# A minibinder against a DUF4406 domain-containing protein

The target is a DUF4406 domain-containing protein, and the binder is a 77-residue minibinder.

Target sequence: MKGKIVYIAGPISNCLDTYFLQFAAAEAQLKHKGAIVINPAMLPIGLRSHQSYMNICLPMVNESDMVVMLPGWRDSKGAVMEATHGAAIGLPVFELHEVV

Starting binder sequence: SPKLDENIIRVTTIWLLMTKLTRDTKQAVGAGDPKLAKRFARLLAKATKSYEQFAKEHPEDMKIWLANGGGKDDALN

Computed backbone of the complex, before any changes:
């Protein structure tokens, strides 16, 4: 994983006390393995729509070497779209537990 | 060492939380939303306290983390 660009995808909690925690923990784990992490949860919280978020995030997937899915991703429309897109452009798609 | 690895991951997680919450607080202030800004600032204070407690409890691991570039915004460099 050292030097690989890794996009992380998963559900973002609506609870302010935990809204970023899973993404921060995943980024920390992957960085510790030497990855360069693209973390979409670092995007501003005030984007106008889900579509605006996807219009930024799908190009970020294009720039990645792989996509890593966080727990609960199947319940997130955005994460499913990112996984589907990554697979369609030939990127390997892993779950977090497979790579940490 | 697995214990060192775990602690490095933990302090990196706390640092990422502090970085995000700092940016979100600033954005909420700039957007004229003081209730949201106050909420984020309270979460930032909690994360800062966790960071300070980690530094007290694991001073050697903190030293290693700092020596390896911890506490810097490497996305901009």
């Amino acid at each position: 994983m050292k030097g690989k660009i890794v996009y992380i995808a998963g559900p973002i909690s609506n609870c302010l006390d935990t809204y970023f925690l899973q993404f921060a923990a995943a980024e920390a784990q992957l960085k510790h393995k030497g990855a360069i992490v693209i973390n979409p949860a670092m995007l501003p919280i005030g984007l106008r729509s889900h579509q605006s978020y996807m219009n930024i995030c799908l190009p970020m997937v294009n720039e990645s070497d792989m996509v890593v899915m966080l727990p609960g991703w199947r319940d997130s429309k955005g994460a499913v779209m990112e996984a589907t897109h990554g697979a369609a452009i030939g990127l390997p798609v892993f779950e977090l537990h497979e790579v940490v | 060492s697995p214990k060192l690895d775990e602690n490095i991951i933990r302090v990196t997680t706390i640092w990422l939380l502090m970085t995000k919450l700092t940016r979100d607080t600033k954005q909420a202030v700039g957007a004229g939303d003081p209730k949201l800004a106050k909420r984020f600032a309270r979460l930032l204070a909690k994360a800062t306290k966790s960071y300070e407690q980690f530094a007290k409890e694991h001073p050697e691991d903190m030293k290693i983390w700092l020596a390896n570039g911890g506490g810097k915004d490497d996305a901009l460099n």

Every structure and every binding outcome described here was computed; none was measured.

## R39K with L43A

We began on the binder's helix 2, with two changes made together: Arg39 became lysine and Leu43 became alanine. The design is expected to be a far weaker binder than the start, so the starting design remained the best design so far.

Before the changes, the binder's Arg39 packed against the target's Leu16, and its Leu43 against the target's Leu16 and Asp17. Afterwards the modelling could not settle on a placement for the binder, so there were no new contacts to compare. Alanine offers much less hydrophobic surface than leucine, which may have mattered, but the pair cannot be separated.

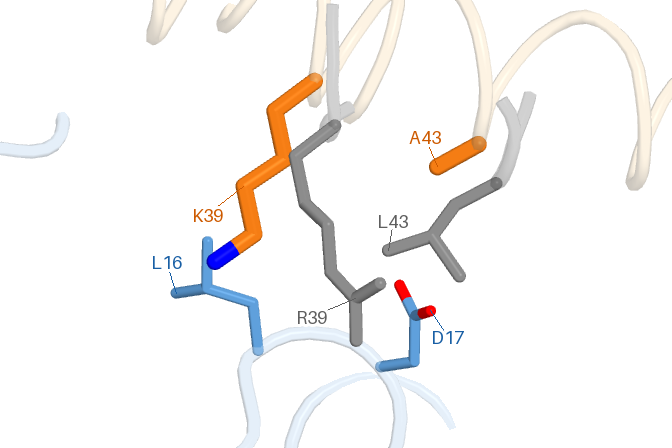
Close-up of R39K and L43A beside the target's Leu16 and Asp17, with the old side chains in gray, the new ones in orange and the target's residues in blue. Each close-up shows one of several predicted models, with close polar atoms joined by dashes; some don't hold up in repeat predictions, and the text doesn't count them.

## L16K with F40L

Next came one change on each helix: Leu16 to lysine on helix 1, and Phe40 to leucine on helix 2. This design ranked far worse, and the start was kept.

The binder's Leu16 had rested on the target's Ala24, Glu27 and Ala28, while its Phe40 touched Leu16, Tyr19 and Ile45 of the target. With both replaced, no reliable docking was predicted. A charged lysine probably suits the two alanines poorly, though the change at Phe40 may share the blame.

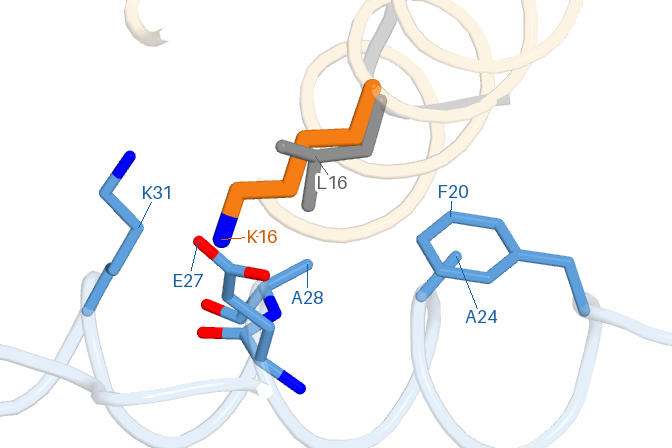
Close-up of L16K, laid onto the earlier design's pose, with the target's Phe20, Ala24, Glu27, Ala28 and Lys31.

## F40Y

Here the binder's Phe40 was changed alone, to tyrosine. That keeps the aromatic ring and adds a hydroxyl group. The change is predicted to weaken binding by a large margin, and the start stayed in place.

Phe40 had packed on the target's Leu16, Tyr19 and Ile45, a largely hydrophobic setting. The tyrosine version gave no trustworthy position on the target. One possible reason is that the added polar group was unwelcome there, but without a pose the contacts can't confirm it.

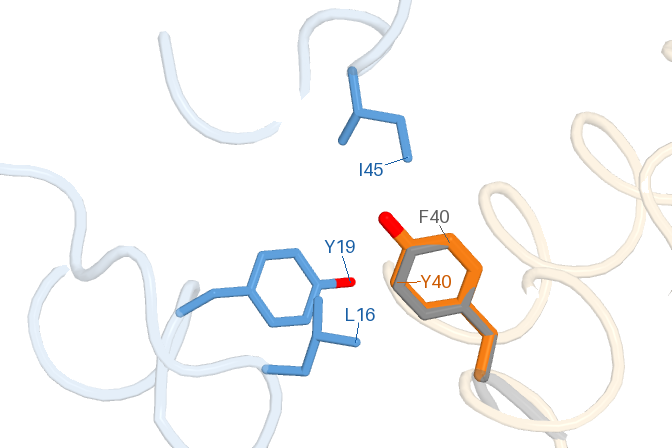
Close-up of F40Y, laid onto the earlier design's pose, with the target's Leu16, Tyr19 and Ile45.

## L16F

We returned to helix 1, where the binder's Leu16 became phenylalanine and nothing else moved. The design underperforms the start in silico, and heavily, so it was not carried forward.

The original leucine lay against the target's Ala24, Glu27 and Ala28. Phenylalanine is just as hydrophobic in character, but bulkier, and the prediction lost track of where the binder should sit. Since this was a single change, size is a reasonable suspect.

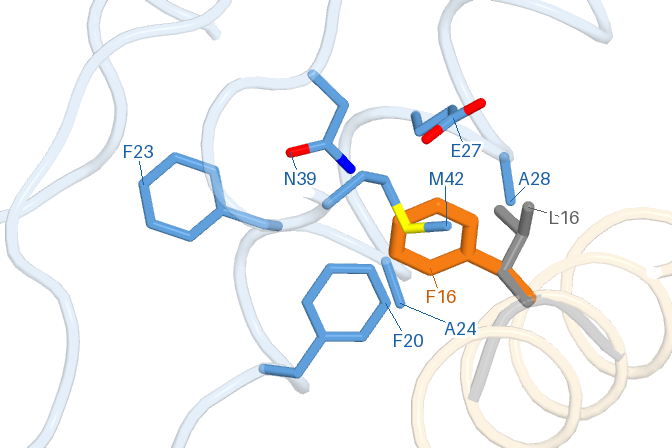
Close-up of L16F, laid onto the earlier design's pose, with the target's Phe20, Phe23, Ala24, Glu27, Ala28, Asn39 and Met42.

## L16M with R23W

The same position was then given methionine, and Arg23, further along helix 1, became tryptophan. The pair is expected to hurt binding badly; the start was still the best design so far.

Leu16 had its usual contacts with the target's Ala24, Glu27 and Ala28, whereas the binder's Arg23 made only marginal contact with the target's Met42. Neither new side chain could be assigned dependable contacts. Methionine is flexible and tryptophan very large, and nothing here tells us which did the harm.

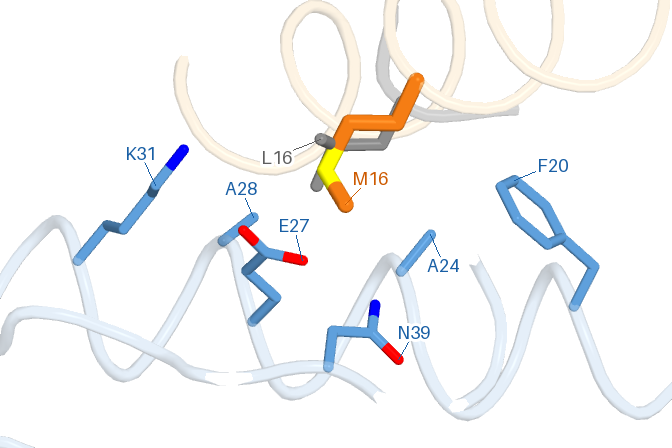
Close-up of L16M with the target's Phe20, Ala24, Glu27, Ala28, Lys31 and Asn39.

## I8L with R23K

This design paired two conservative changes on helix 1: Ile8 to leucine and Arg23 to lysine. It ranks far worse than the start, which was retained.

The binder's Ile8 had packed on the target's His32, and Arg23 had only grazed Met42. Both replacements preserve the general chemistry, hydrophobic for hydrophobic and positive for positive. Even so, the model found no convincing way to place the binder, and the old contacts do not explain so large a drop.

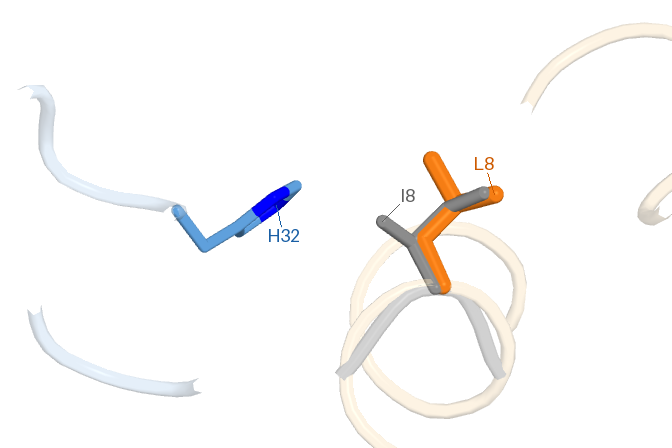
Close-up of I8L, laid onto the earlier design's pose, with the target's His32.

## D74W

We moved to the loop near the end of the binder, where Asp74 became tryptophan. This single change is predicted to weaken binding greatly, and the start held its place.

In the starting design, the binder's Asp74 formed a salt bridge with the target's Lys31. Tryptophan carries no charge, so it cannot form that pairing. Its loss is a plausible reason for the result, although the predicted binding arrangement as a whole became uncertain.

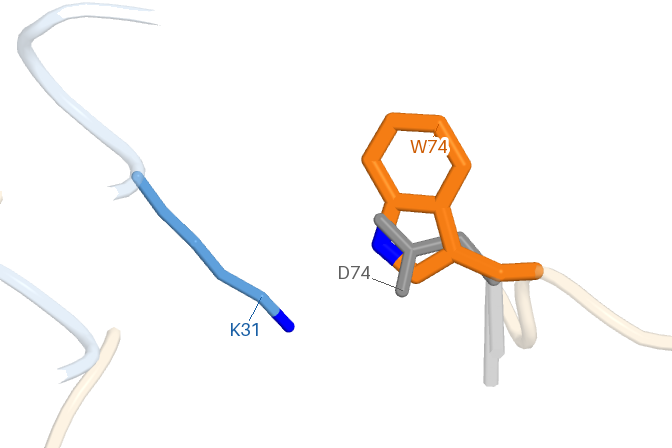
Close-up of D74W with the target's Lys31.

## L16I

Back at position 16 on helix 1, leucine was exchanged for isoleucine, a side chain of the same size but a different shape. This design outperforms the start in silico, and it became the best design so far.

The new Ile16 kept all three of the old contacts, with the target's Ala24, Glu27 and Ala28. Around it, the binder's Leu21 gained packing on the target's Phe20, while Lys20, Asp24 and Phe40 all gave up their contacts with Tyr19. The branched shape may simply fit better here; the list of contacts alone would not have predicted a gain.

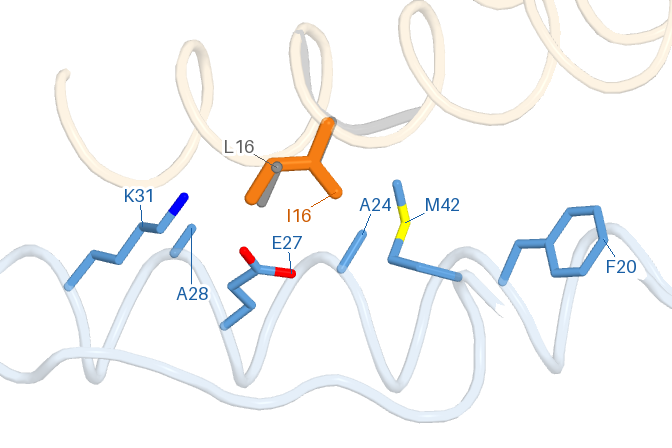
Close-up of L16I with the target's Phe20, Ala24, Glu27, Ala28, Lys31 and Met42.

## I16L with Y51L

Working from that design, we put leucine back at position 16 and also changed Tyr51, on helix 2, to leucine. The result is expected to be a weaker binder, so the Ile16 design was kept.

Leu16 again packed on the target's Ala24, Glu27 and Ala28. The binder's Lys20, Leu21 and Asp24 regained contacts with Tyr19, and Leu21 lost Phe20. Position 51 had no steady contact with the target before or after. The drop agrees with the earlier preference for isoleucine, though Y51L could have contributed.

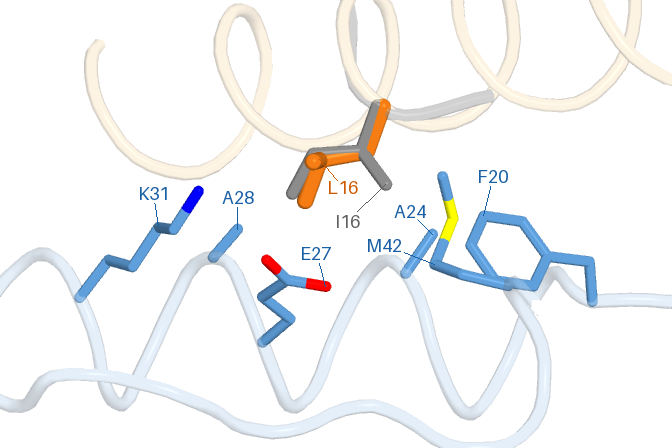
Close-up of I16L with the target's Phe20, Ala24, Glu27, Ala28, Lys31 and Met42.

## L17I with K20L

Two neighbors on helix 1 changed next: Leu17 to isoleucine and Lys20 to leucine. The design ranked far worse, and the Ile16 design stayed on top.

The binder's Leu17 had packed on the target's Phe20, Leu21 and Ala24. Its Lys20 packed on Phe20 and Met42, and its side chain hydrogen-bonded to the target's backbone at Ala41 and Leu43. Leucine cannot make those hydrogen bonds, which may be the costly part, but this pair does not isolate it.

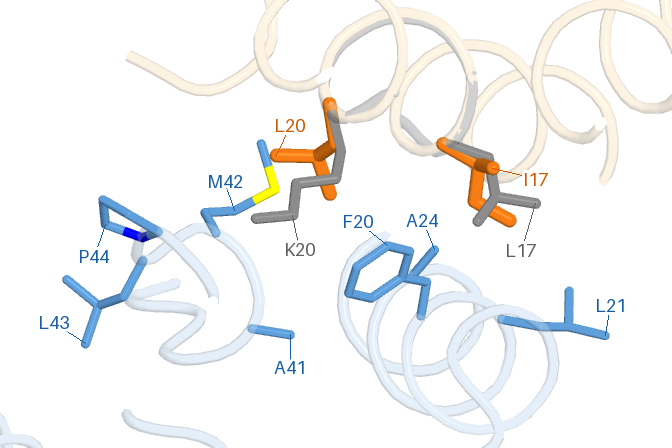
Close-up of L17I and K20L, laid onto the earlier design's pose, with the target's Phe20, Leu21, Ala24, Ala41, Met42, Leu43 and Pro44.

## K20I

Now Lys20 was changed by itself, to isoleucine. The change is expected to hurt, and severely; the best design so far was unchanged.

With only one residue altered, the question is cleaner. The lysine had combined packing on the target's Phe20 and Met42 with hydrogen bonds to the backbone of Ala41 and Leu43. Isoleucine could still offer a hydrophobic surface, but no hydrogen bond. The binder's placement could no longer be predicted with any assurance, which suggests that the polar end of lysine matters.

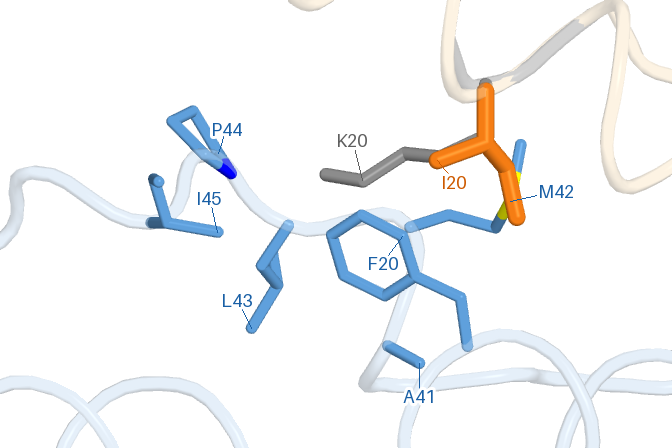
Close-up of K20I, laid onto the earlier design's pose, with the target's Phe20, Ala41, Met42, Leu43, Pro44 and Ile45.

## L21N

One step along helix 1, the binder's Leu21 became asparagine. This design is predicted to be a far weaker binder, and it was set aside.

This time there were contacts to read. Leu21 had packed on the target's Phe20; Asn21 held no steady contact at all. Lys20 also lost both backbone hydrogen bonds, to Ala41 and Leu43. Arg23 picked up packing and a backbone hydrogen bond at Met42, and Ile16 reached Phe20, yet these gains did not make up the difference. A polar side chain is likely a poor partner for Phe20.

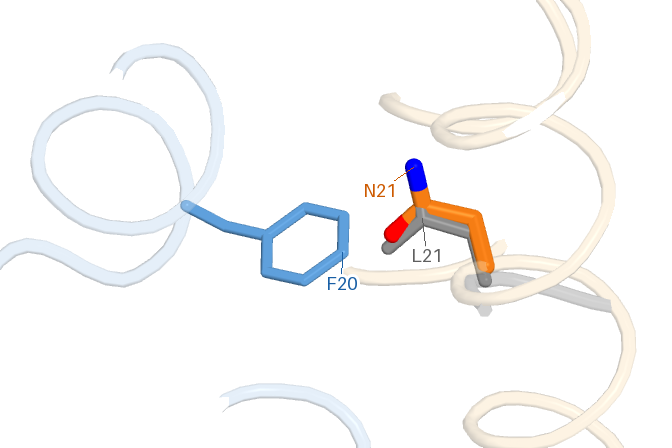
Close-up of L21N with the target's Phe20.

## L17Y

Leu17, also on helix 1, was then changed to tyrosine. The design ranked about level with the best design so far, which was therefore left as it was.

Tyr17 kept the target's Phe20 and Leu21 but dropped Ala24. Elsewhere, the binder's Gln27 gained packing on Ile45 and its Arg39 a salt bridge with the target's Asp17, while Leu21 lost Phe20. Gains and losses may roughly have cancelled, and an aromatic ring seems tolerable beside Phe20.

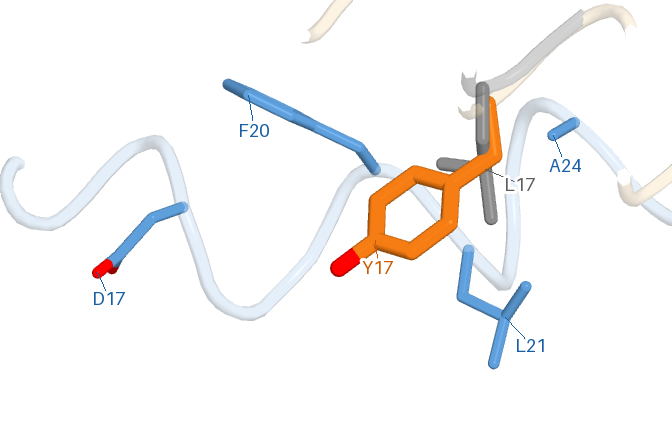
Close-up of L17Y with the target's Asp17, Phe20, Leu21 and Ala24.

## I8Y with K20L

This design joined Ile8 to tyrosine with Lys20 to leucine, both on helix 1. It underperforms by a wide margin in silico, and the Ile16 design was kept.

Ile8 had packed on the target's His32, and Lys20 had its packing and its two backbone hydrogen bonds. After the changes, no firm binding mode emerged. Losing the lysine's hydrogen bonds would fit the K20I result, but the tyrosine's share is unknown from this pair.

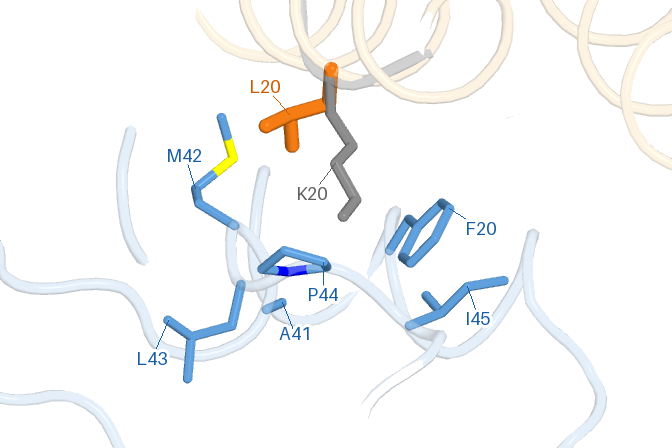
Close-up of K20L, laid onto the earlier design's pose, with the target's Phe20, Ala41, Met42, Leu43, Pro44 and Ile45.

## F40L with S50E

On helix 2, Phe40 became leucine and Ser50 became glutamate. This design ranks better than the Ile16 design, and it took over as the best design so far.

Phe40 had packed on the target's Leu16, Phe20 and Ile45; Leu40 only brushed the same three. Meanwhile the binder's Asp24 and Leu36 gained packing on Ile45, which may have compensated. Position 50 had no steady target contact either way, so any effect of the glutamate would be indirect. The gain belongs to the pair.

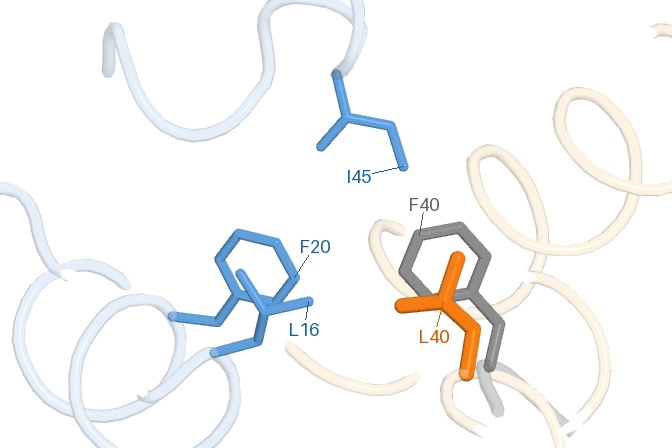
Close-up of F40L with the target's Leu16, Phe20 and Ile45.

## K20L with L43F

Starting from the new best, Lys20 became leucine and Leu43, on helix 2, became phenylalanine. The pair is predicted to weaken binding drastically, and the best design so far stood.

Lys20 was packing on the target's Phe20, Ala41 and Met42, with its hydrogen bonds to the backbone of Ala41 and Leu43; the binder's Leu43 packed on Asp17. Once more the complex could not be modelled reliably. The missing hydrogen bonds are again a likely factor, while the effect of the larger ring at position 43 stays open.

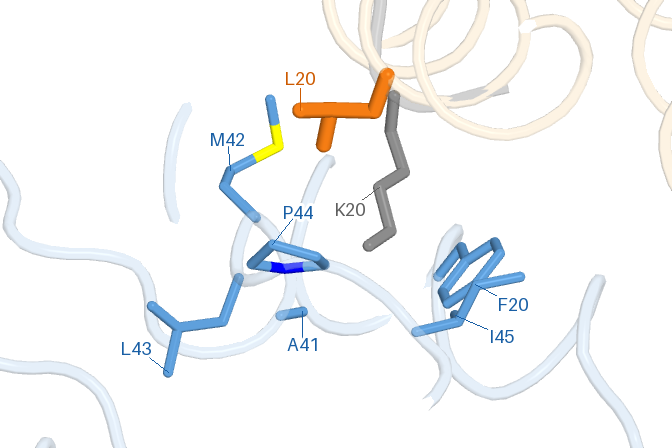
Close-up of K20L, laid onto the earlier design's pose, with the target's Phe20, Ala41, Met42, Leu43, Pro44 and Ile45.

## T12V with T13R

Two adjacent threonines on helix 1 changed together, Thr12 to valine and Thr13 to arginine. The design is expected to be a much weaker binder and was not carried forward.

Thr12 had packed on the target's Ala28, and Thr13 on Ala24 and Ala25. The altered binder had no well-defined place on the target. Arginine is long and charged, so it seems the less natural neighbor for small alanines, but the two changes were never tested apart.

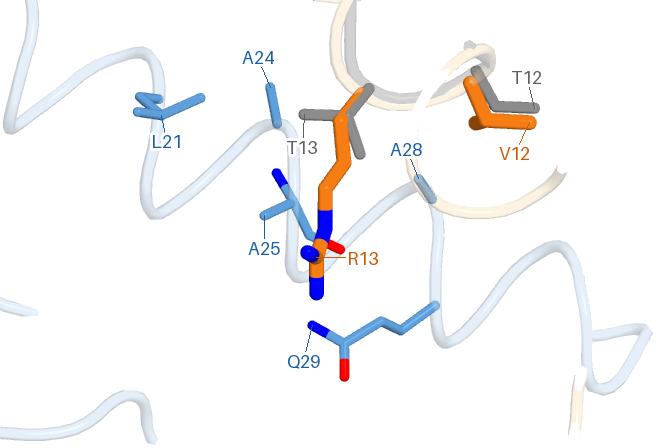
Close-up of T12V and T13R, laid onto the earlier design's pose, with the target's Leu21, Ala24, Ala25, Ala28 and Gln29.

## I8Y

Finally for helix 1, Ile8 was changed to tyrosine on its own. The design ranks worse, and the best design so far was kept.

Tyr8 still packed on the target's His32, so the local contact survived. Further along, Lys20 lost Ala41, Leu21 exchanged Phe20 for Tyr19, and Leu36 lost Ile45, while Ile16 gained Phe20. Those shifts may account for the drop, though how a change at position 8 led to them is not clear.

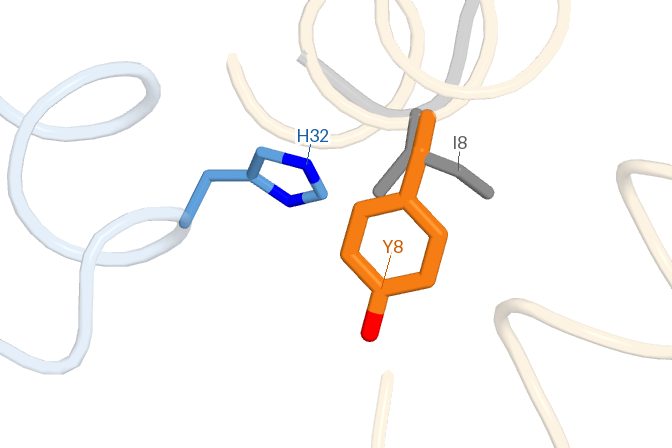
Close-up of I8Y with the target's His32.

## The best design overall

The best design overall carries L16I, F40L and S50E, and it ranks far better than the start.

Its sequence: SPKLDENIIRVTTIWILMTKLTRDTKQAVGAGDPKLAKRLARLLAKATKEYEQFAKEHPEDMKIWLANGGGKDDALN

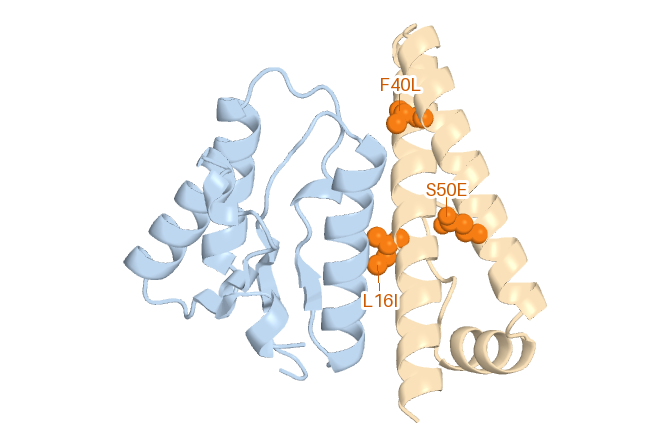
The whole final complex, with the target in pale blue, the binder in pale orange and the side chains that differ from the start as orange spheres.

## What this target wants from a binder

The predictions favor a binder whose helix 1 carries most of the interface, lying along the target's helix from Phe20 to His32 and reaching the stretch from Ala41 to Ile45.

Position 16 wants a compact hydrophobic side chain, and isoleucine is favored over leucine beside the target's Ala24, Glu27 and Ala28. Phenylalanine there is best avoided; lysine and methionine also did badly, but only alongside other changes. Position 20 wants lysine, which packs and also hydrogen-bonds to the target's backbone. Every hydrophobic replacement ranked far worse, including isoleucine on its own. Position 21 wants a hydrophobic residue near Phe20, not asparagine. Position 17 is more forgiving, since leucine and tyrosine came out about even.

At position 8, isoleucine is favored over tyrosine against His32. Thr12 and Thr13 sit against small alanines and are best left alone, although they were only changed together.

On helix 2, position 40 favors a purely hydrophobic side chain: tyrosine did badly, while leucine succeeded alongside S50E and failed alongside L16K. Keeping Arg39 and Leu43 is the cautious choice, as their changes were tested only in pairs. In the loop, replacing Asp74 with tryptophan was costly in the starting design, yet its salt bridge to Lys31 is absent from the final predicted interface, so its charge is a sensible thing to keep rather than a proven need.